The target is a ChrR-like cupin domain-containing protein from Microbulbifer sp. A4B17.

Target sequence: MVILFKLKKGLGLHSHYHSGFTTAHTIQGKWIYKEKPENVFIPGSFDLEYPGTMHTVEILSEEPVLMFARIQGGFLFVDDMENGNIEMYQDAFYFYSEAKEYYEKSNREMLSHLHKISIASEKSLT

Starting nanobody, numbered sequentially along the chain: DVQLQASGGGSVQAGGSLRLSCVASQNIFSLGSMGWYRQVPGSQRERVALIYRERITYAGSVEGRFTISRDNAKNSIYLQMNNLKPEDSAVYYCRALRMTQYWGQGTQVTVSS

Folding the sequences together gives this model.
């Protein structure tokens, strides 16, 4: 799945790992993995994440971070870095459900290309 | 901006009961992981109860005494605390997780022996 993140300071990504390879391109702002704070991501930075690498995203800039990410599989959010127990799994099916809820709540019909994207993601997972 | 408002704390004798409530300013509970944490001064917050989809998890020290529940229509979660013990005394925080964490301000629970 492909995601454009907009992450505000104080609202980074909770501790997680991915079930597949992930790439991220930073468009705006500054951020780090809390586990390696010496490695700062700035606009133009490219990140490659191997499956199973556990980390926590922290936003450093006052302006929101914009990053473009390609995620194989999904997020496995853990309780904390110390215990590492899976709390929540978020994949393309999860984000399809979020989009569907958003459109239903706002009385808007979901865009047809979102259905096609979700179907393709389901096939990729099977 | 998401806000969580926790309430229902107070003082109670050992063996007593309390019910905590947490209401969200937005509908963030329907697809998220939700729970209750507690903290004694000088210690890290510990997970007490968690609800995600149909799965409920409790800390071993509270299992059988505490019950978490959810009302998505009211954007609320609850913690029913029965047979309270002095060691249950803490500040109780509600917490929601979707991609980031959201914390309530906490509510004090004090259990006298």
């Amino acid at each position: 799945m492909v995601i454009l993140f907009k992450l505000k300071k104080g609202l980074g990504l909770h501790s997680h790992y991915h079930s597949g390879f992930t790439t991220a391109h930073t468009i705006q702002g500054k951020w780090i993995y809390k586990e390696k704070p010496e490695n700062v991501f700035i606009p133009g930075s490219f990140d490659l994440e191997y499956p199973g690498t556990m980390h926590t995203v922290e936003i450093l800039s006052e302006e929101p971070v914009l990053m473009f990410a390609r995620i194989q599989g999904g997020f496995l959010f853990v309780d904390d870095m110390e215990n590492g127990n899976i709390e929540m799994y978020q994949d393309a099916f999860y984000f399809y459900s979020e989009a569907k809820e958003y459109y239903e709540k706002s009385n808007r019909e979901m865009l047809s290309h979102l259905h096609k994207i979700s179907i393709a993601s389901e096939k990729s997972l099977t | 901006d998401v806000q969580l408002q926790a309430s229902g704390g107070g003082s109670v004798q050992a063996g007593g009961s309390l019910r905590l409530s947490c209401v969200a300013s937005q509908n963030i509970f329907s697809l998220g992981s939700m729970g209750w944490y507690r903290q004694v001064p000088g210690s890290q917050r510990e997970r007490v109860a968690l609800i995600y989809r149909e799965r409920i998890t409790y800390a071993g020290s509270v299992e059988g005494r505490f019950t978490i529940s959810r009302d998505n229509a009211k954007n609320s979660i609850y913690l029913q605390m029965n047979n309270l013990k002095p060691e249950d005394s803490a500040v109780y925080y509600c917490r929601a997780l979707r991609m980031t964490q959201y914390w309530g301000q906490g509510t004090q629970v004090t259990v006298s022996s």

All structures and effects on binding described here are a model's predictions, and none has been measured.

The first mutant combines R95S and Y102Q in CDR3, where Arg95 forms a salt bridge with the target's Glu87 and Tyr102 rests against its Leu11. With both swaps in place, the binder is predicted to fall far short of the starting design, which remains the current lead. No reliable pose emerges. Losing a charge pair and an aromatic contact together may be too costly.

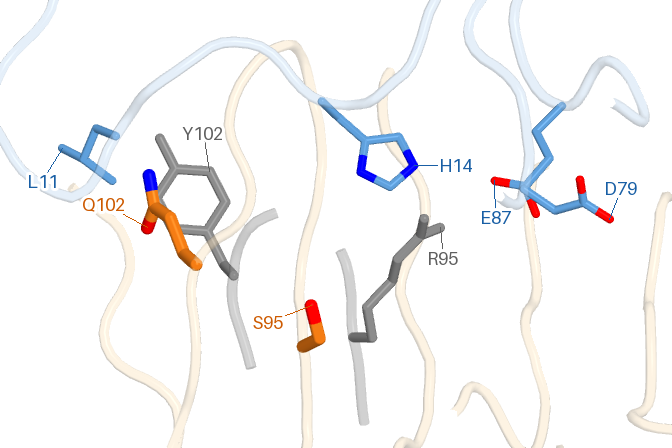
R95S and Y102Q near the target's Leu11 and Glu87, with old side chains in gray, new ones in orange and target residues in blue. Throughout, dashed lines are the polar contacts of just the one model drawn; some don't hold up in repeat predictions, and the text doesn't count them.

T100P alters a CDR3 threonine that touches the target's Leu11 and hydrogen-bonds to the backbone of Gly12. What the swap does, in the model, is sharply reduce binding, leaving the pose uncertain. Proline has no hydrogen to donate and constrains the backbone, and either property could upset the fit against this target loop.

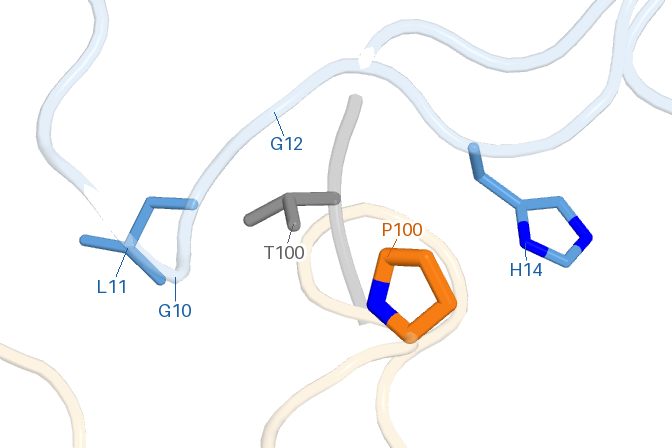
T100P, laid onto the earlier design's pose, beside the target's Leu11 and Gly12.

Q101M replaces the neighboring glutamine, which lies against the target's His14. Against the current lead, this mutant roughly ties on predicted affinity and is not kept. Methionine makes the same contact, suggesting that the glutamine's polar tip matters little.

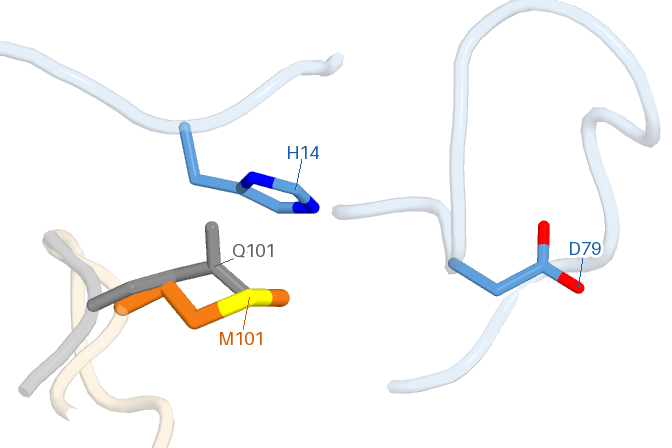
Q101M with the target's His14 and Asp79.

Y52R, L97R and Y102R replace three residues that make packing contacts: CDR2's Tyr52 with the target's Met88, Leu97 with His14 and Met88, and Tyr102 with Leu11. The mutant's predicted affinity, set against the current lead, comes out far behind. The model finds no convincing pose, perhaps because these largely nonpolar partners offer little to three positive charges.

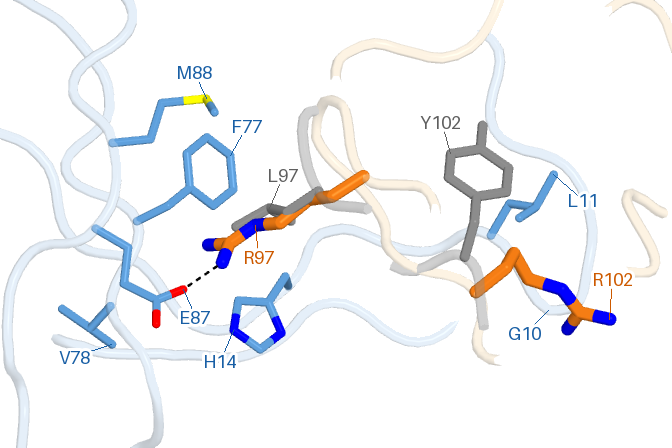
L97R and Y102R near the target's Leu11, His14 and Met88.

The next mutant joins S33G, L97V and Y102W. Ser33, in CDR1, touches and hydrogen-bonds to the target's Glu87, while Leu97 and Tyr102 meet His14, Met88 and Leu11. With these swaps, the modelled binder appears to underperform the current lead badly, with no dependable pose. A missing hydroxyl, a shorter aliphatic chain or a larger ring could each be responsible.

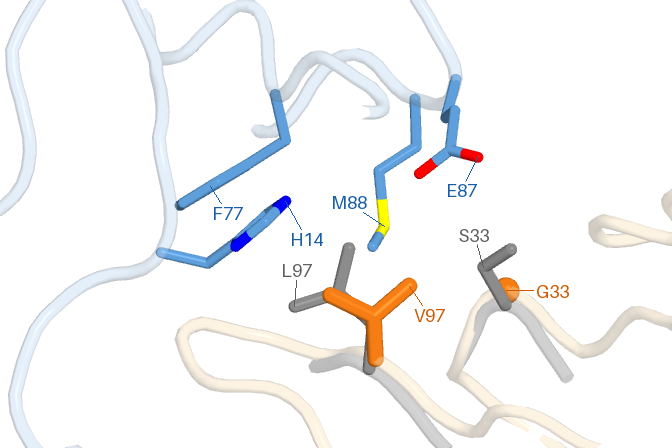
L97V and S33G near the target's His14, Glu87 and Met88.

R95K changes only the arginine paired with the target's Glu87. Its predicted effect is to reduce binding plainly, and the pose becomes uncertain. Since lysine keeps the charge, arginine's reach and its broad array of hydrogen-bond donors probably matter too.

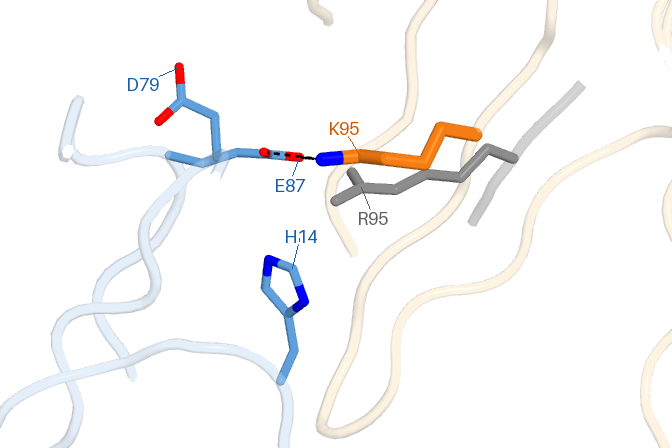
R95K with the target's His14, Asp79 and Glu87.

N27Y, R95F and R98Y put aromatic rings at three polar sites. CDR1's Asn27 hydrogen-bonds to the target's Glu101, Arg95 pairs with Glu87, and Arg98 pairs with Glu98 while making a backbone hydrogen bond to Gln90. Against the current lead, the mutant loses heavily on predicted affinity. No pose is trustworthy, plausibly because neutral rings cannot replace two salt bridges on this acidic surface.

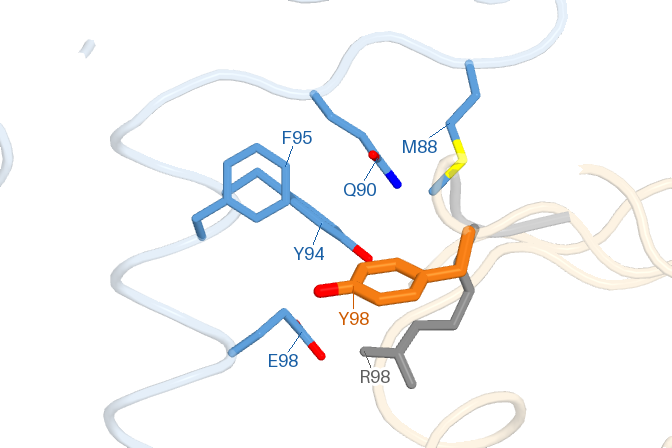
R98Y near the target's Gln90, Tyr94 and Glu98.

L31F comes together with T100S. CDR1's Leu31 lies on a target helix, against Tyr94, Ser97 and Glu98, and Thr100 meets Leu11 and Gly12. The computed affinity comes out ahead, and this mutant becomes the current lead. Phe31 keeps the helix contacts, extends them to Glu101 and makes a backbone hydrogen bond to Tyr94. Ser100 still touches Leu11 and now hydrogen-bonds to the backbones of both Leu11 and Gly12. Broader helix coverage and a better-placed hydroxyl may both contribute.

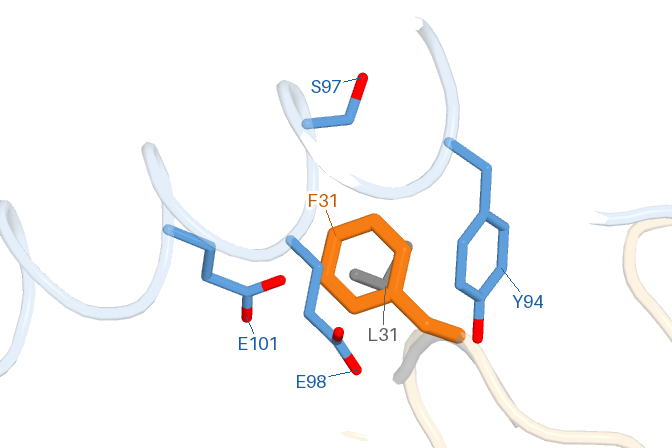
L31F against the target's Tyr94, Ser97, Glu98 and Glu101.

F31G and R95S remove the ring on that helix and the arginine facing the target's Glu87. With both in place, the binder is predicted to underperform the current lead. Gly31 retains only the backbone hydrogen bond to Tyr94, Ser95 makes no lasting contact, and the binder's Gln101 leaves His14. Lost packing and the lost salt bridge are both likely costs.

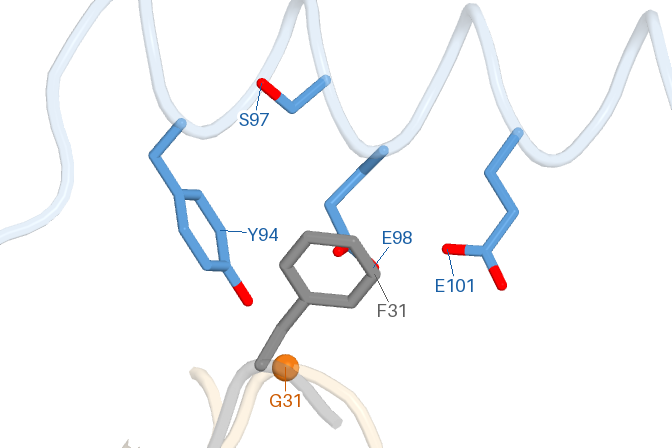
F31G beside the target's Tyr94, Ser97, Glu98 and Glu101.

S100Y enlarges the serine bonded to the backbone of the target's Leu11 and Gly12. What this does, by prediction, is reduce binding. Tyrosine still touches Leu11 but makes neither hydrogen bond. The binder's Tyr102 also loses Leu11, and its framework Arg47 loses a salt bridge to the target's Asp79. Taken with the proline result, this suggests that the site suits a small side chain with a hydroxyl close to the main chain.

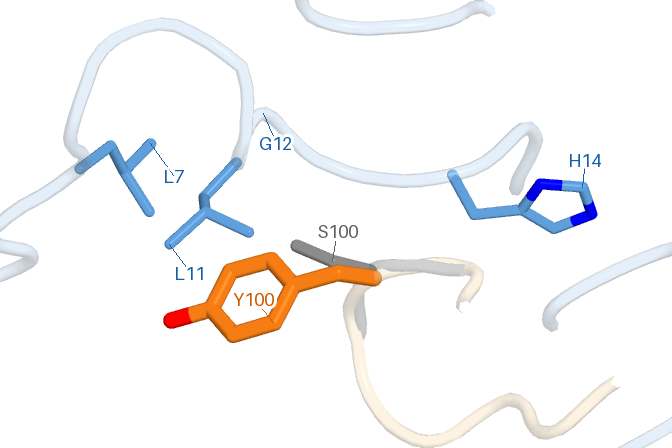
S100Y with the target's Leu7, Leu11, Gly12 and His14.

Next come L50Q, R53K and L97G. In CDR2, Leu50 rests on the target's Glu87 and Arg53 grazes Tyr94, while Leu97 now contacts His14, Glu87 and Met88. Against the current lead, the mutant loses on predicted affinity. Gln50 and Lys53 behave much like their predecessors, but Gly97 only brushes Met88, and the binder's Ser33 shifts from Glu87 to Met88. The gap left by Leu97 is the likeliest cause, though it is not tested alone.

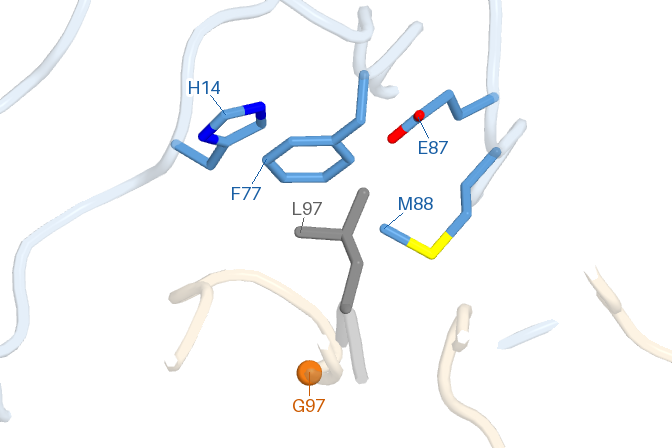
L97G near the target's His14, Phe77, Glu87 and Met88.

I28E, L50Y and T57N change the leucine on the target's Glu87 and two residues without steady contacts, Ile28 in CDR1 and Thr57 in CDR2. The predicted affinity comes out ahead of the current lead, and all three swaps are carried forward. Tyr50 spans Asp79 and Glu87, Asn57 grazes Asn85, and Glu28 makes no lasting contact. The binder's Arg55 gains a hydrogen bond to the backbone of Ile86, while its Tyr52 loses one to the backbone of Tyr89. The wider reach of Tyr50 may help, but the credit cannot be divided.

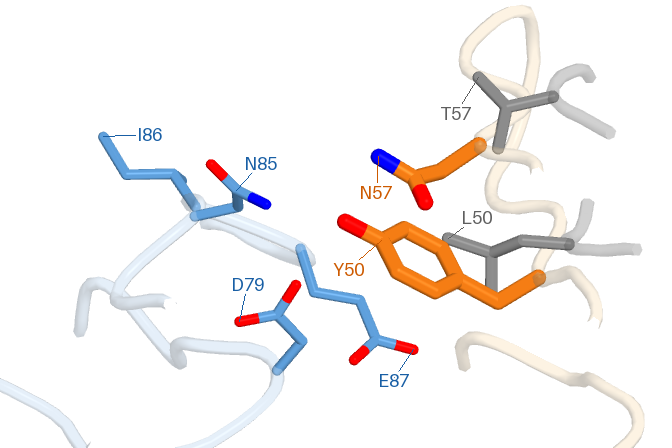
L50Y and T57N with the target's Asp79, Asn85, Ile86 and Glu87.

N27E puts a charge on a residue that by now only brushes the target's Lys105. With it in place, the modelled binder appears to match the current lead, which stands. Glu27 forms a salt bridge with Lys105 but also sits near the target's Glu101, so attraction and repulsion may cancel.

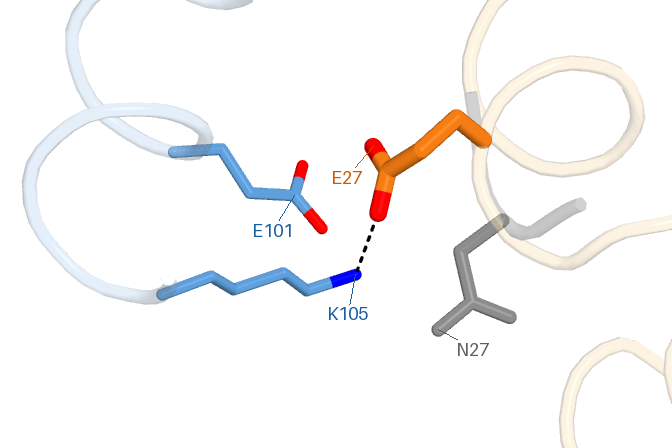
N27E with the target's Glu101 and Lys105.

S30T adds a methyl group to a CDR1 serine in slight contact with the target's Glu101. The swap leaves predicted binding about as it was and is not kept. Threonine touches Glu101 just as lightly, so the methyl seems to find little to do.

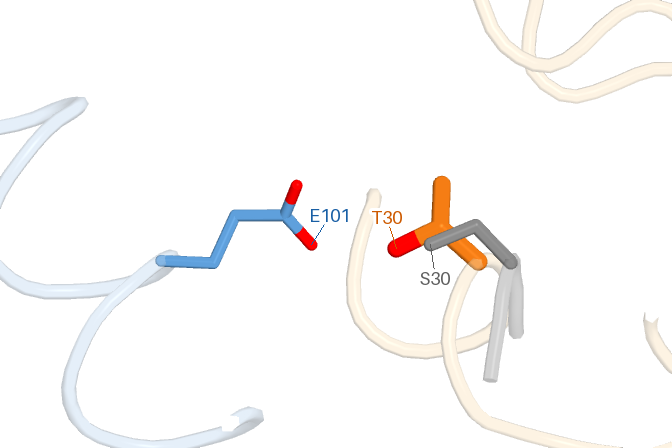
S30T beside the target's Glu101.

S30V, S33T and R98D alter that same serine, the serine bonded to the target's Glu87, and the arginine engaging Gln90 and Glu98. Against the current lead, this mutant loses by a wide margin on predicted affinity and has no reliable pose. Aspartate would face Glu98 with a like charge, a plausible cause, although the two branched side chains may also interfere.

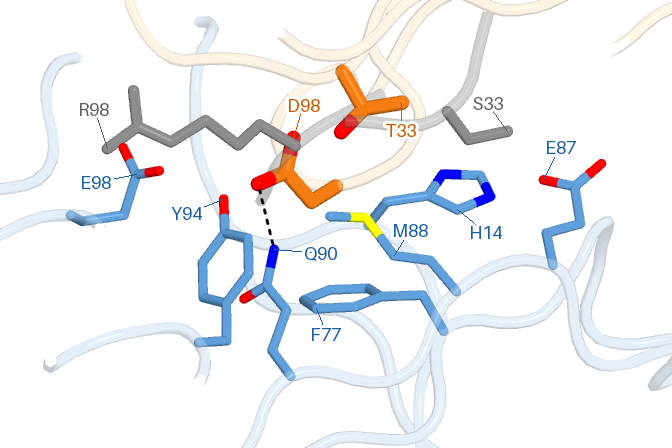
R98D and S33T near the target's Glu87, Gln90 and Glu98.

G32T adds a side chain to a CDR1 glycine that skims the target's Met88 and Tyr94. The computed affinity comes out ahead, making this mutant the current lead. Thr32 itself only grazes Met88, so its own contacts do not explain the gain. Elsewhere, the binder's Glu28 settles against the target's Glu98, Ser33 reaches Met88, and Tyr50 hydrogen-bonds to Asp79. Replacing a flexible glycine may steady the loop and seat these other residues better.

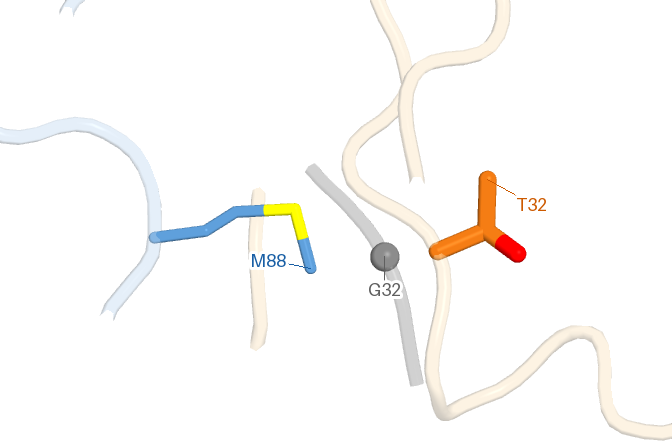
G32T beside the target's Met88.

L97Y, R98V and Y102V rework CDR3, where Leu97 meets the target's His14, Glu87 and Met88, Arg98 engages Gln90 and Glu98, and Tyr102 touches Leu11. With these swaps, the binder is predicted to trail the current lead by far, and no credible pose is found. Valine cannot form the salt bridge, and the size changes at the other two positions may spoil the packing.

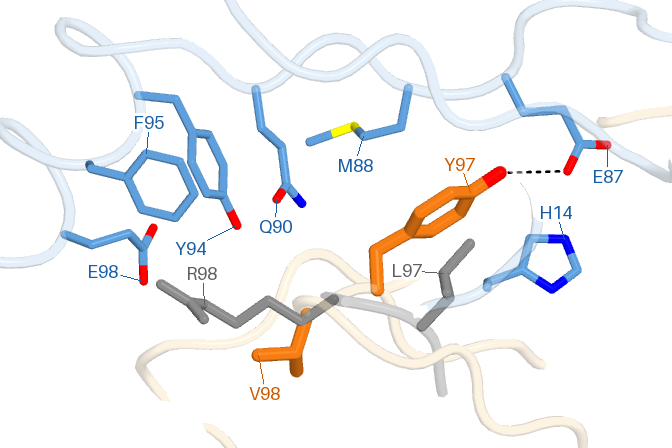
L97Y and R98V near the target's His14, Glu87, Met88 and Glu98.

S33G, now on its own, trims the serine that hydrogen-bonds to the target's Glu87 and touches both Glu87 and Met88. Its predicted effect is to reduce binding. Gly33 keeps only a faint contact with Met88, and the binder's Tyr50 leaves Asp79 for the backbone of Glu87. The binder's Arg47 gains a salt bridge to Glu87 and its Arg95 a hydrogen bond to His14, but these apparently do not make up for the losses.

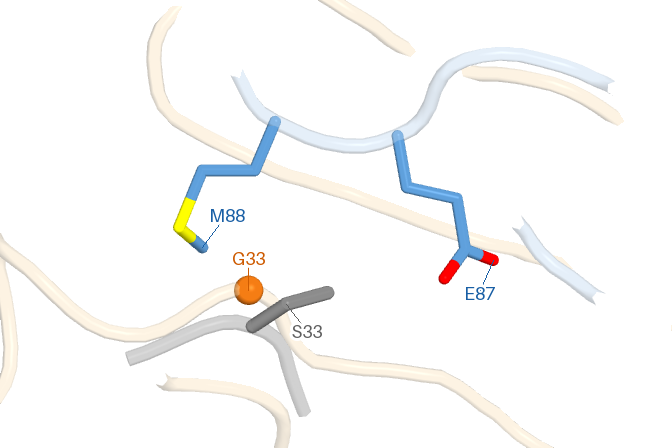
S33G with the target's Glu87 and Met88.

E28N neutralizes a residue that now lies against the target's Glu98 and Tyr102, close to the like-charged Glu101. Against the current lead, the mutant roughly ties on predicted affinity and is not adopted. Asn28 keeps the Glu98 contact and avoids the repulsion but loses the target's Tyr102, perhaps an even trade.

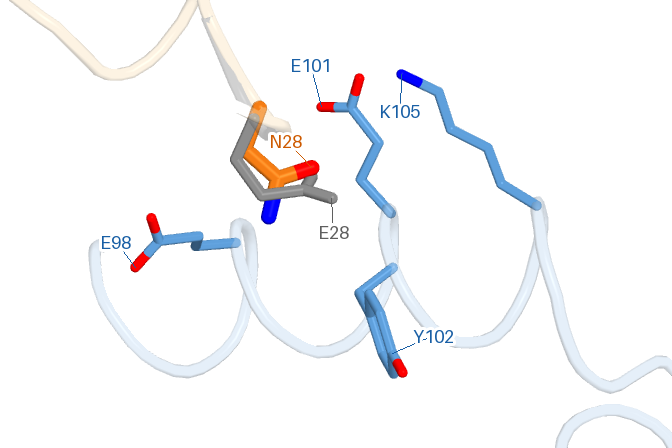
E28N with the target's Glu98, Glu101, Tyr102 and Lys105.

The best design overall carries I28E, L31F, G32T, L50Y, T57N and T100S. It is predicted to bind far better than the starting nanobody, with a confidently modelled interface.

Final sequence: DVQLQASGGGSVQAGGSLRLSCVASQNEFSFTSMGWYRQVPGSQRERVAYIYRERINYAGSVEGRFTISRDNAKNSIYLQMNNLKPEDSAVYYCRALRMSQYWGQGTQVTVSS

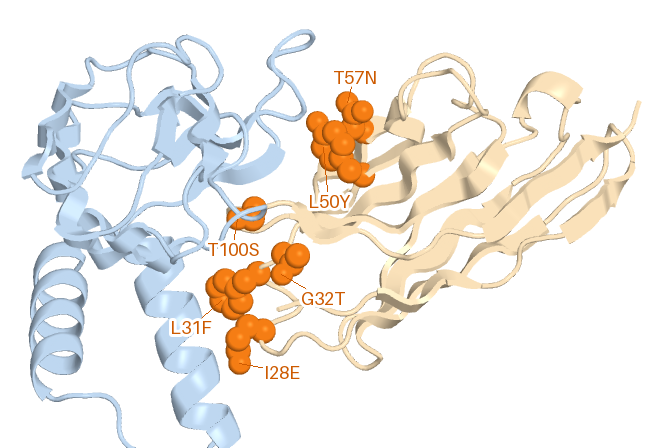
The final complex, with the target in pale blue, the binder in pale orange and the side chains that differ from the start as orange spheres.

The predictions favor a binder that meets the target's acidic residues with well-placed donors: Arg95 and Ser33 at Glu87, Arg98 at Glu98, and Tyr50 at Asp79. Even lysine is a poor substitute at position 95. Around these contacts they favor close packing, with Phe31 on the helix from Tyr94 to Glu101, Leu97 between His14 and Met88, Tyr52 on Met88 and Tyr102 on Leu11. Support for those residues, and for Arg98 and Tyr50, comes from combined swaps. The binder's Met99, never varied, nestles among the target's Phe5, Leu13, Phe75, Phe77 and Phe95 and pairs its backbone with that of His14, so it looks like a hydrophobic anchor worth keeping.

Binder position 100 appears to need a small hydroxyl-bearing residue, and position 32 does better with threonine than glycine. Positions 27, 28, 30 and 101 tolerate the single swaps tried. The predictions argue against replacing either CDR3 arginine, adding charge at nonpolar contacts, cutting contact residues back to glycine, and putting proline or a bulky ring at position 100.